The target is a DUF4124 domain-containing protein from Leptospira.

Target sequence: MHLTRGIFLFFLGFAATTYLSAEPTTYQYLDGNGNRFLVSGDSKKTIQYIPITAEQSSSGTYSGGDPVTKIINEKEYSVLADYFNKALDQKKIRIQNRVKGSGFVSVQGKKKQGYILDGSSVEKKELESYLFFLIGRIQ

Starting nanobody, numbered sequentially along the chain: QVQLQESGGGLVQAGGSLRLSCAASGNSYSRYLMGWYRQAPGKEREFVAAIDGLGSTNYADSVKGRFTISRDNAKNTVYLQMNSLKPEDTAVYYCASLLRDYWGQGTQVTVSS

All structures and binding effects described here were computed, and none were measured.

The I51P variant was predicted to bind the target far worse than the starting design, which served as the baseline. I51, in the binder's CDR2, had only grazed the target's F133, yet with proline there the nanobody could not be placed reliably. Proline restricts the backbone and removes an amide hydrogen, so it may have distorted this segment.

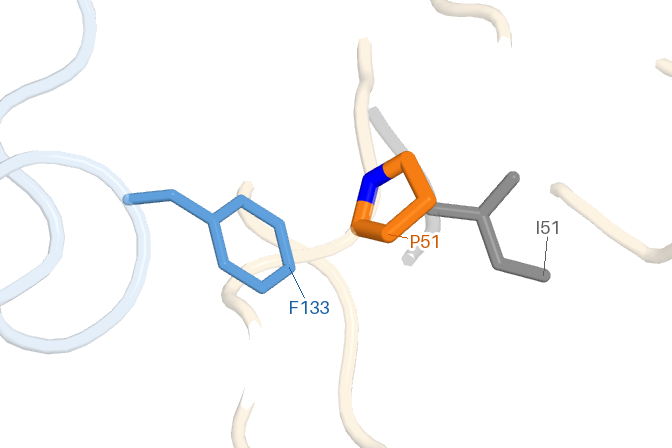
I51P overlaid on the earlier pose near target F133, with the old side chain in gray, the new one in orange and target residues in blue. The close-ups each come from a single predicted structure, whose polar contacts are dashed; the description keeps to bonds found in a majority of the models.

When A50I was introduced, the modelled complex was far weaker. The small CDR2 alanine had rested against the target's F133, and its replacement left no convincing binding position. There was probably too little room beside that ring for a branched side chain.

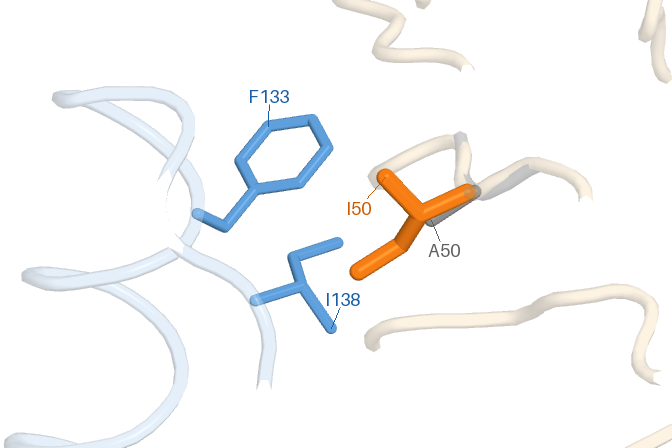
A50I overlaid on the earlier pose, with target F133 and I138.

Predicted binding after Y32N was on par with that of the baseline. The CDR1 tyrosine had leaned on the target's Y83, whereas asparagine made no lasting contact. That aromatic pairing seemed dispensable, but removing it brought no gain, so Y32 stayed.

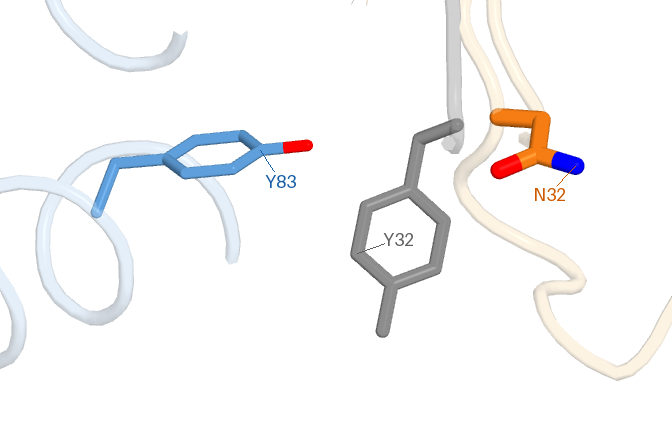
Y32N shown with target Y83.

Introducing S56K gave an improvement in predicted binding. In CDR2, serine had touched the target's F133, while lysine reached both F133 and L134. Its long hydrocarbon stem probably covered more of this nonpolar patch, enough to offset bringing a positive charge near the target's K70. This variant became the baseline.

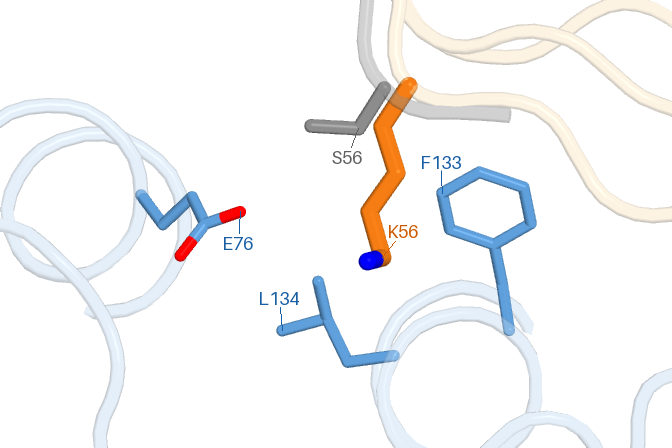
S56K with target E76, F133 and L134.

For Y29F/K56R, the affinity prediction was a decline from the baseline. The binder's Y29, in CDR1, had brushed the target's E126, and phenylalanine held no stable contact. Arginine at 56 kept lysine's neighbors and added a salt bridge to the target's E76, while the binder's Y32 came away from target Y83. With both substitutions made together, neither could be blamed individually.

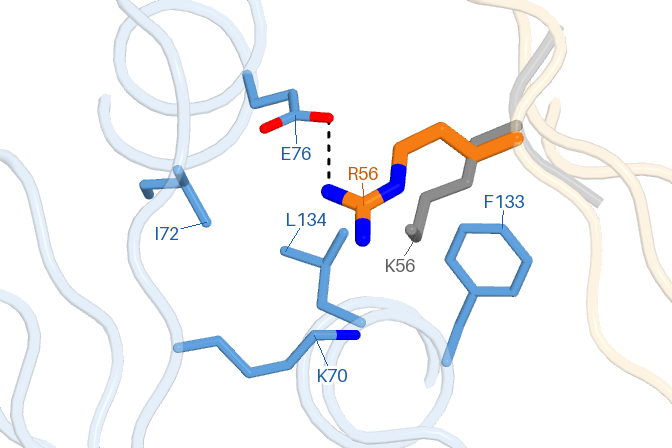
K56R with target K70, I72, E76, F133 and L134.

The binder bearing L98I performed like the baseline in the predictions. This CDR3 leucine had lain against the target's Y83, E126 and S129, whereas isoleucine sat against S129 and I138. Elsewhere, the binder's Y32 and L33 lost their respective contacts with target Y83 and S129. The rearrangement appeared to balance out, and the substitution was not kept.

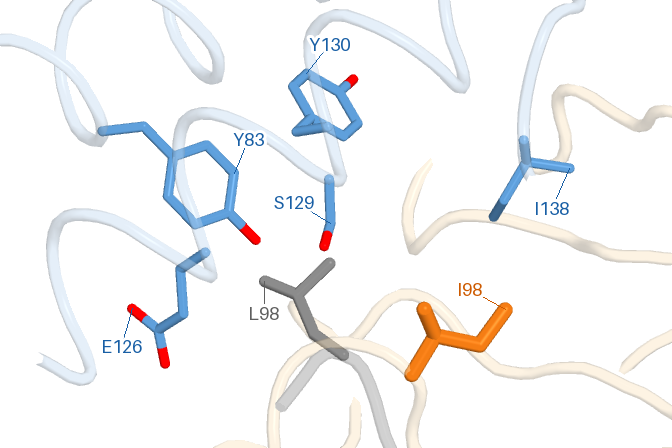
L98I with target Y83, E126, S129, Y130 and I138.

The K56R variant, with no accompanying substitution, was predicted to bind the target worse. Arginine again formed a salt bridge with the target's E76 but this time left L134. The binder's L33 also lost target S129, and its R31 came near the similarly charged target K86. An added salt bridge was therefore no guarantee of a gain, and K56R could account for the earlier decline of Y29F/K56R.

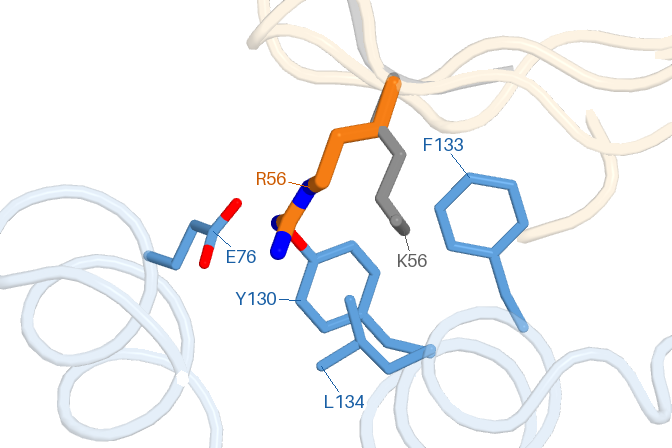
K56R with target E76, Y130, F133 and L134.

When T57A was introduced, the computed strength of the complex was essentially no different. The CDR2 threonine had only skimmed the target's F133, and alanine made no persistent contact. This side chain seemed to contribute little, and the baseline stood.

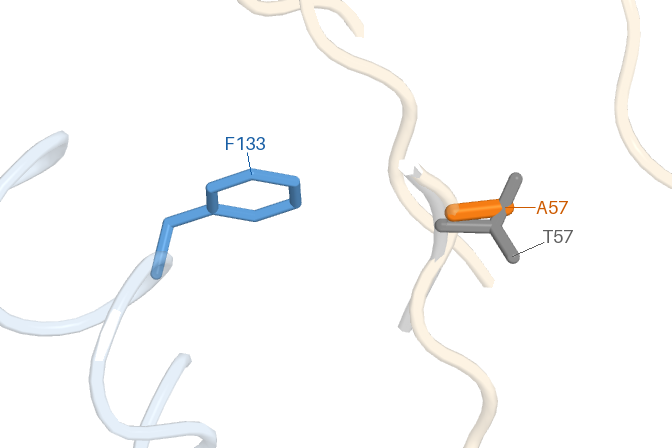
T57A shown with target F133.

Predicted binding after I51Y/L99G was far worse than that of the baseline. The binder's I51 had lightly touched target F133, and its L99, in CDR3, had rested on target V122. The variant had no reliable docked arrangement, so contacts could not show whether the added bulk at 51, the missing side chain at 99 or both were responsible.

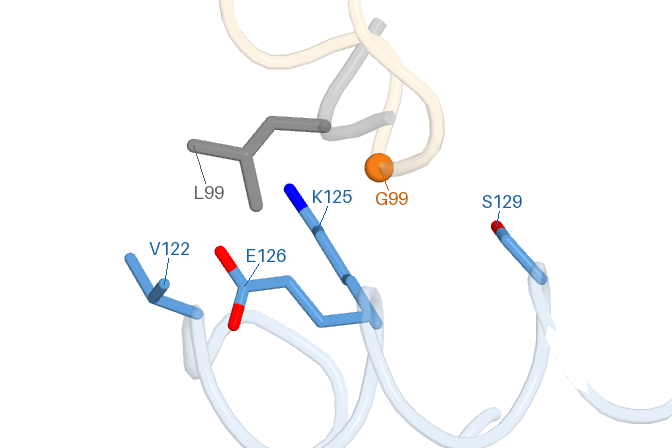
L99G overlaid on the earlier pose, with target V122, K125, E126 and S129.

Introducing N58W brought a steep decline in predicted binding. The CDR2 asparagine had both pressed against the target's F133 and hydrogen-bonded to its backbone. With tryptophan, no trustworthy complex emerged. A broad, rigid ring may have been unable to fit there while also offering a hydrogen bond at the necessary angle.

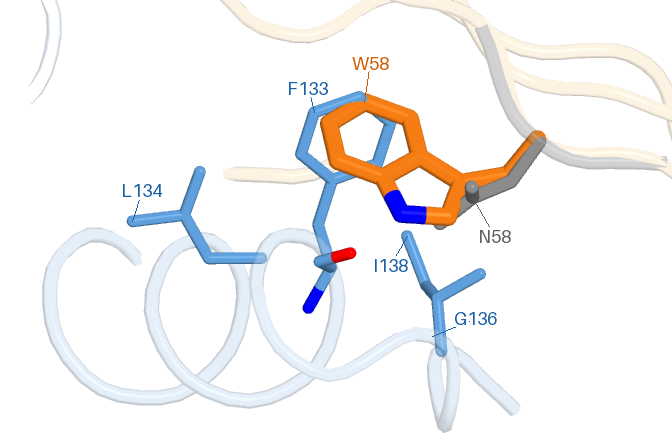
N58W overlaid on the earlier pose, with target F133, L134, G136 and I138.

For L33Y, the affinity prediction was a large drop from the baseline. Leucine in this CDR1 position had fitted against the target's S129 and F133. Tyrosine kept F133 but exchanged S129 for I138. That exchange alone hardly explained so large a loss, although the longer, flatter side chain may have disturbed the fit around F133.

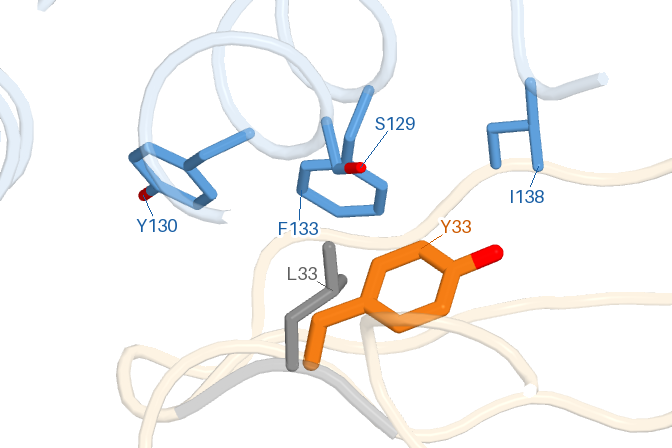
L33Y with target S129, Y130, F133 and I138.

The binder bearing L54M/K56V was predicted to underperform the baseline by a wide margin. In CDR2, L54 had nestled against the target's helical K75, E76 and V79, while K56 had covered target F133 and L134. The variant could not be positioned with confidence. Methionine is more flexible than leucine and valine much shorter than lysine, so either might have spoiled the fit.

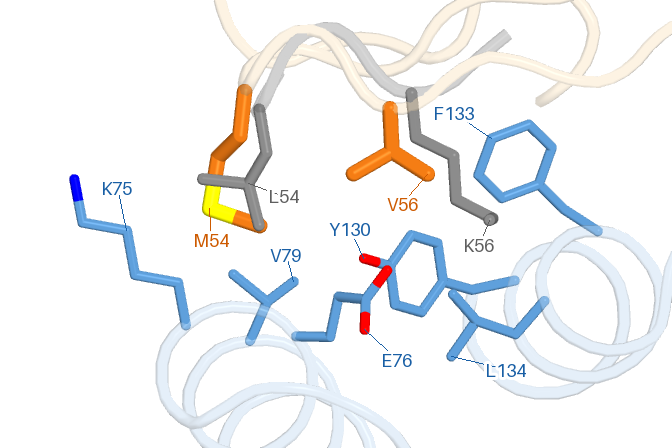
L54M/K56V with target K75, E76, V79, Y130, F133 and L134.

The L98A variant was predicted to bind the target about as well as the baseline. Alanine gave up leucine's packing against the target's Y83, E126 and S129, and a backbone hydrogen bond to S129 appeared. Position 98 apparently did not need a large side chain, though leucine remained in the baseline.

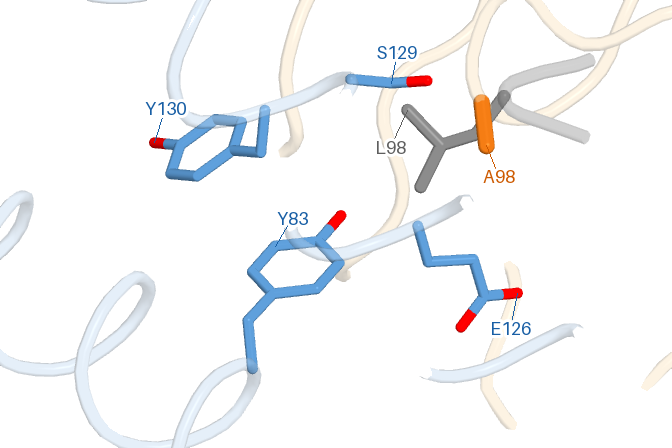
L98A with target Y83, E126, S129 and Y130.

When I51N/L98Q was introduced, the modelled complex was far weaker. Asparagine at 51 still only grazed the target's F133, and glutamine at 98 made just glancing contact with target E126 and S129. The binder's D52 also came close to the target's E76, pairing two negative charges. Since alanine had been tolerated at 98, lost packing there seemed an insufficient explanation. A polar residue at 51 may have unsettled CDR2, but neither substitution was tested alone.

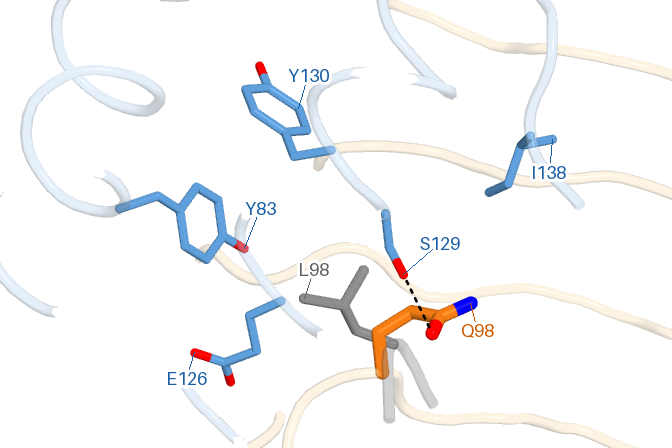
L98Q with target Y83, E126, S129, Y130 and I138.

Predicted binding after R100L was worse than that of the baseline. The CDR3 arginine had hydrogen-bonded to the backbone of Q139, at the end of the target chain. Leucine's side chain cannot form such a bond and found no lasting contact in exchange, which plausibly explained the loss.

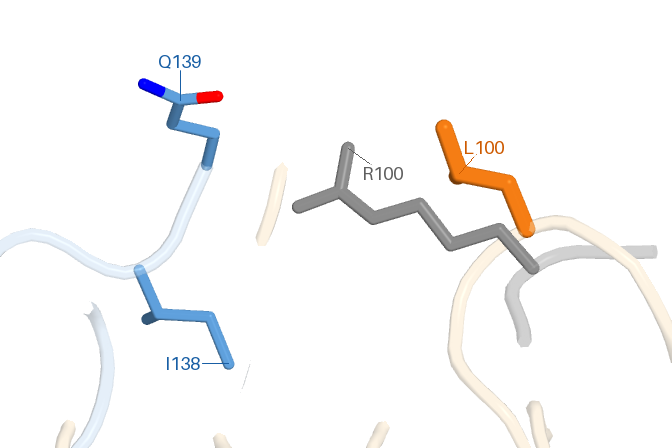
R100L with target I138 and Q139.

Introducing L99G alone gave a large improvement in predicted binding. Leucine had rested on the target's V122, while glycine lightly touched V122, K125, E126 and S129. Around it, the binder's R100 moved onto target V122, and its L98 left target E126 and gained I138. The gain came despite the binder's Y32 losing target Y83 and its R31 approaching target K86.

Glycine's small size and backbone freedom may have let CDR3 settle more comfortably against the helix. The result also pointed to I51Y as the likely source of trouble in I51Y/L99G. L99G joined S56K in the baseline.

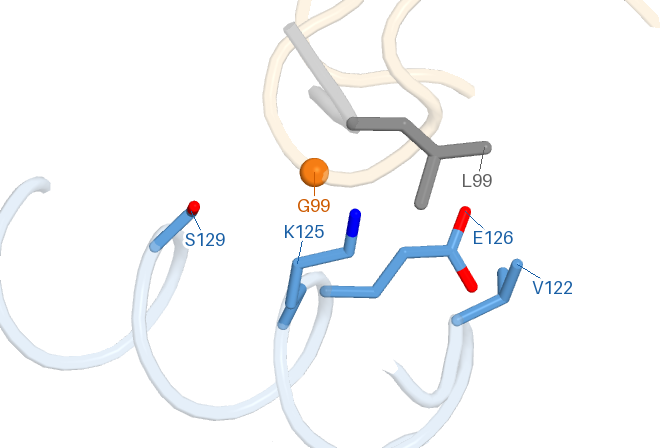
L99G with target V122, K125, E126 and S129.

For R100Y, the affinity prediction was a decline from the new baseline. Here the binder's R100 had lain against the target's V122 and E126 and formed a salt bridge with the latter. Tyrosine held no consistent contact. As with leucine, an uncharged replacement seemed unable to supply arginine's long polar reach.

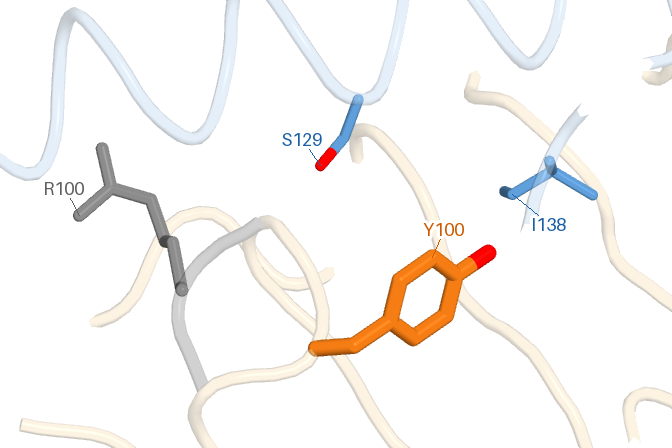
R100Y with target S129 and I138, the old binder overlaid on the new pose.

The binder bearing N58R/L98I outperformed the baseline in the predictions. Arginine at 58 preserved the hydrogen bond to the target's F133 backbone, added one to the backbone of L134 and extended its packing to G136 and I138, despite nearing the positive K70. Isoleucine at 98 sat on target I138, as leucine had. The binder's framework F47 gained target Q139, while its R100 lost target V122.

The new contacts, and the neutral result for L98I on an earlier baseline, suggested a larger role for N58R, but it was never isolated and the gain belonged to the pair. Both substitutions were kept.

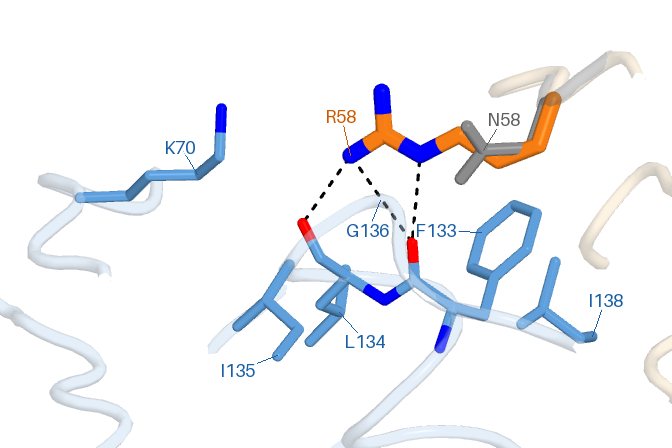
N58R with target K70, F133, L134, I135, G136 and I138.

The best design overall carried S56K/N58R/L98I/L99G. It had a confidently modelled interface and was predicted to bind far better than the starting nanobody.

Final sequence: QVQLQESGGGLVQAGGSLRLSCAASGNSYSRYLMGWYRQAPGKEREFVAAIDGLGKTRYADSVKGRFTISRDNAKNTVYLQMNSLKPEDTAVYYCASIGRDYWGQGTQVTVSS

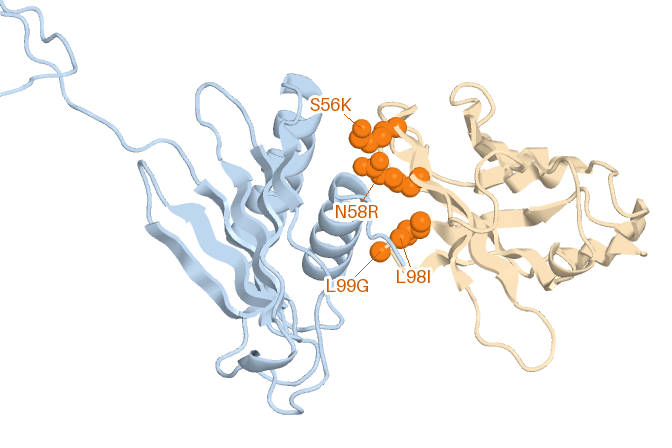
The whole final complex, with the target in pale blue, the binder in pale orange and the side chains that differ from the start as orange spheres.

Taken together, the predictions favored a binder that closely surrounded the target's F133. On the binder, that meant leucine at 33, a small alanine at 50 and aspartate at 52, which also hydrogen-bonded to target Y130. Lysine at 56 covered target F133 and L134 and, in the final design, formed a salt bridge with E76. Position 58 suited a flexible hydrogen-bond donor able to reach the target's backbone, with arginine in the best design. On the flanks, the binder's L54 met the target helix at K75, E76 and V79, while its framework Y37 and F47 held the target's tail.

In CDR3, the predictions favored glycine at 99, followed by charges complementary to the target helix: the binder's R100 paired with target E126, and its D101 with target K125. Binder positions 32, 57 and 98 were more forgiving, each accepting a smaller side chain.

The changes to avoid, by the same predictions, were extra bulk at 50, large rings at 33 or 58, arginine at 56 and loss of arginine at 100. The binder's I51 was also best left alone: it hardly met the target, yet every variant that replaced it was predicted to bind far worse.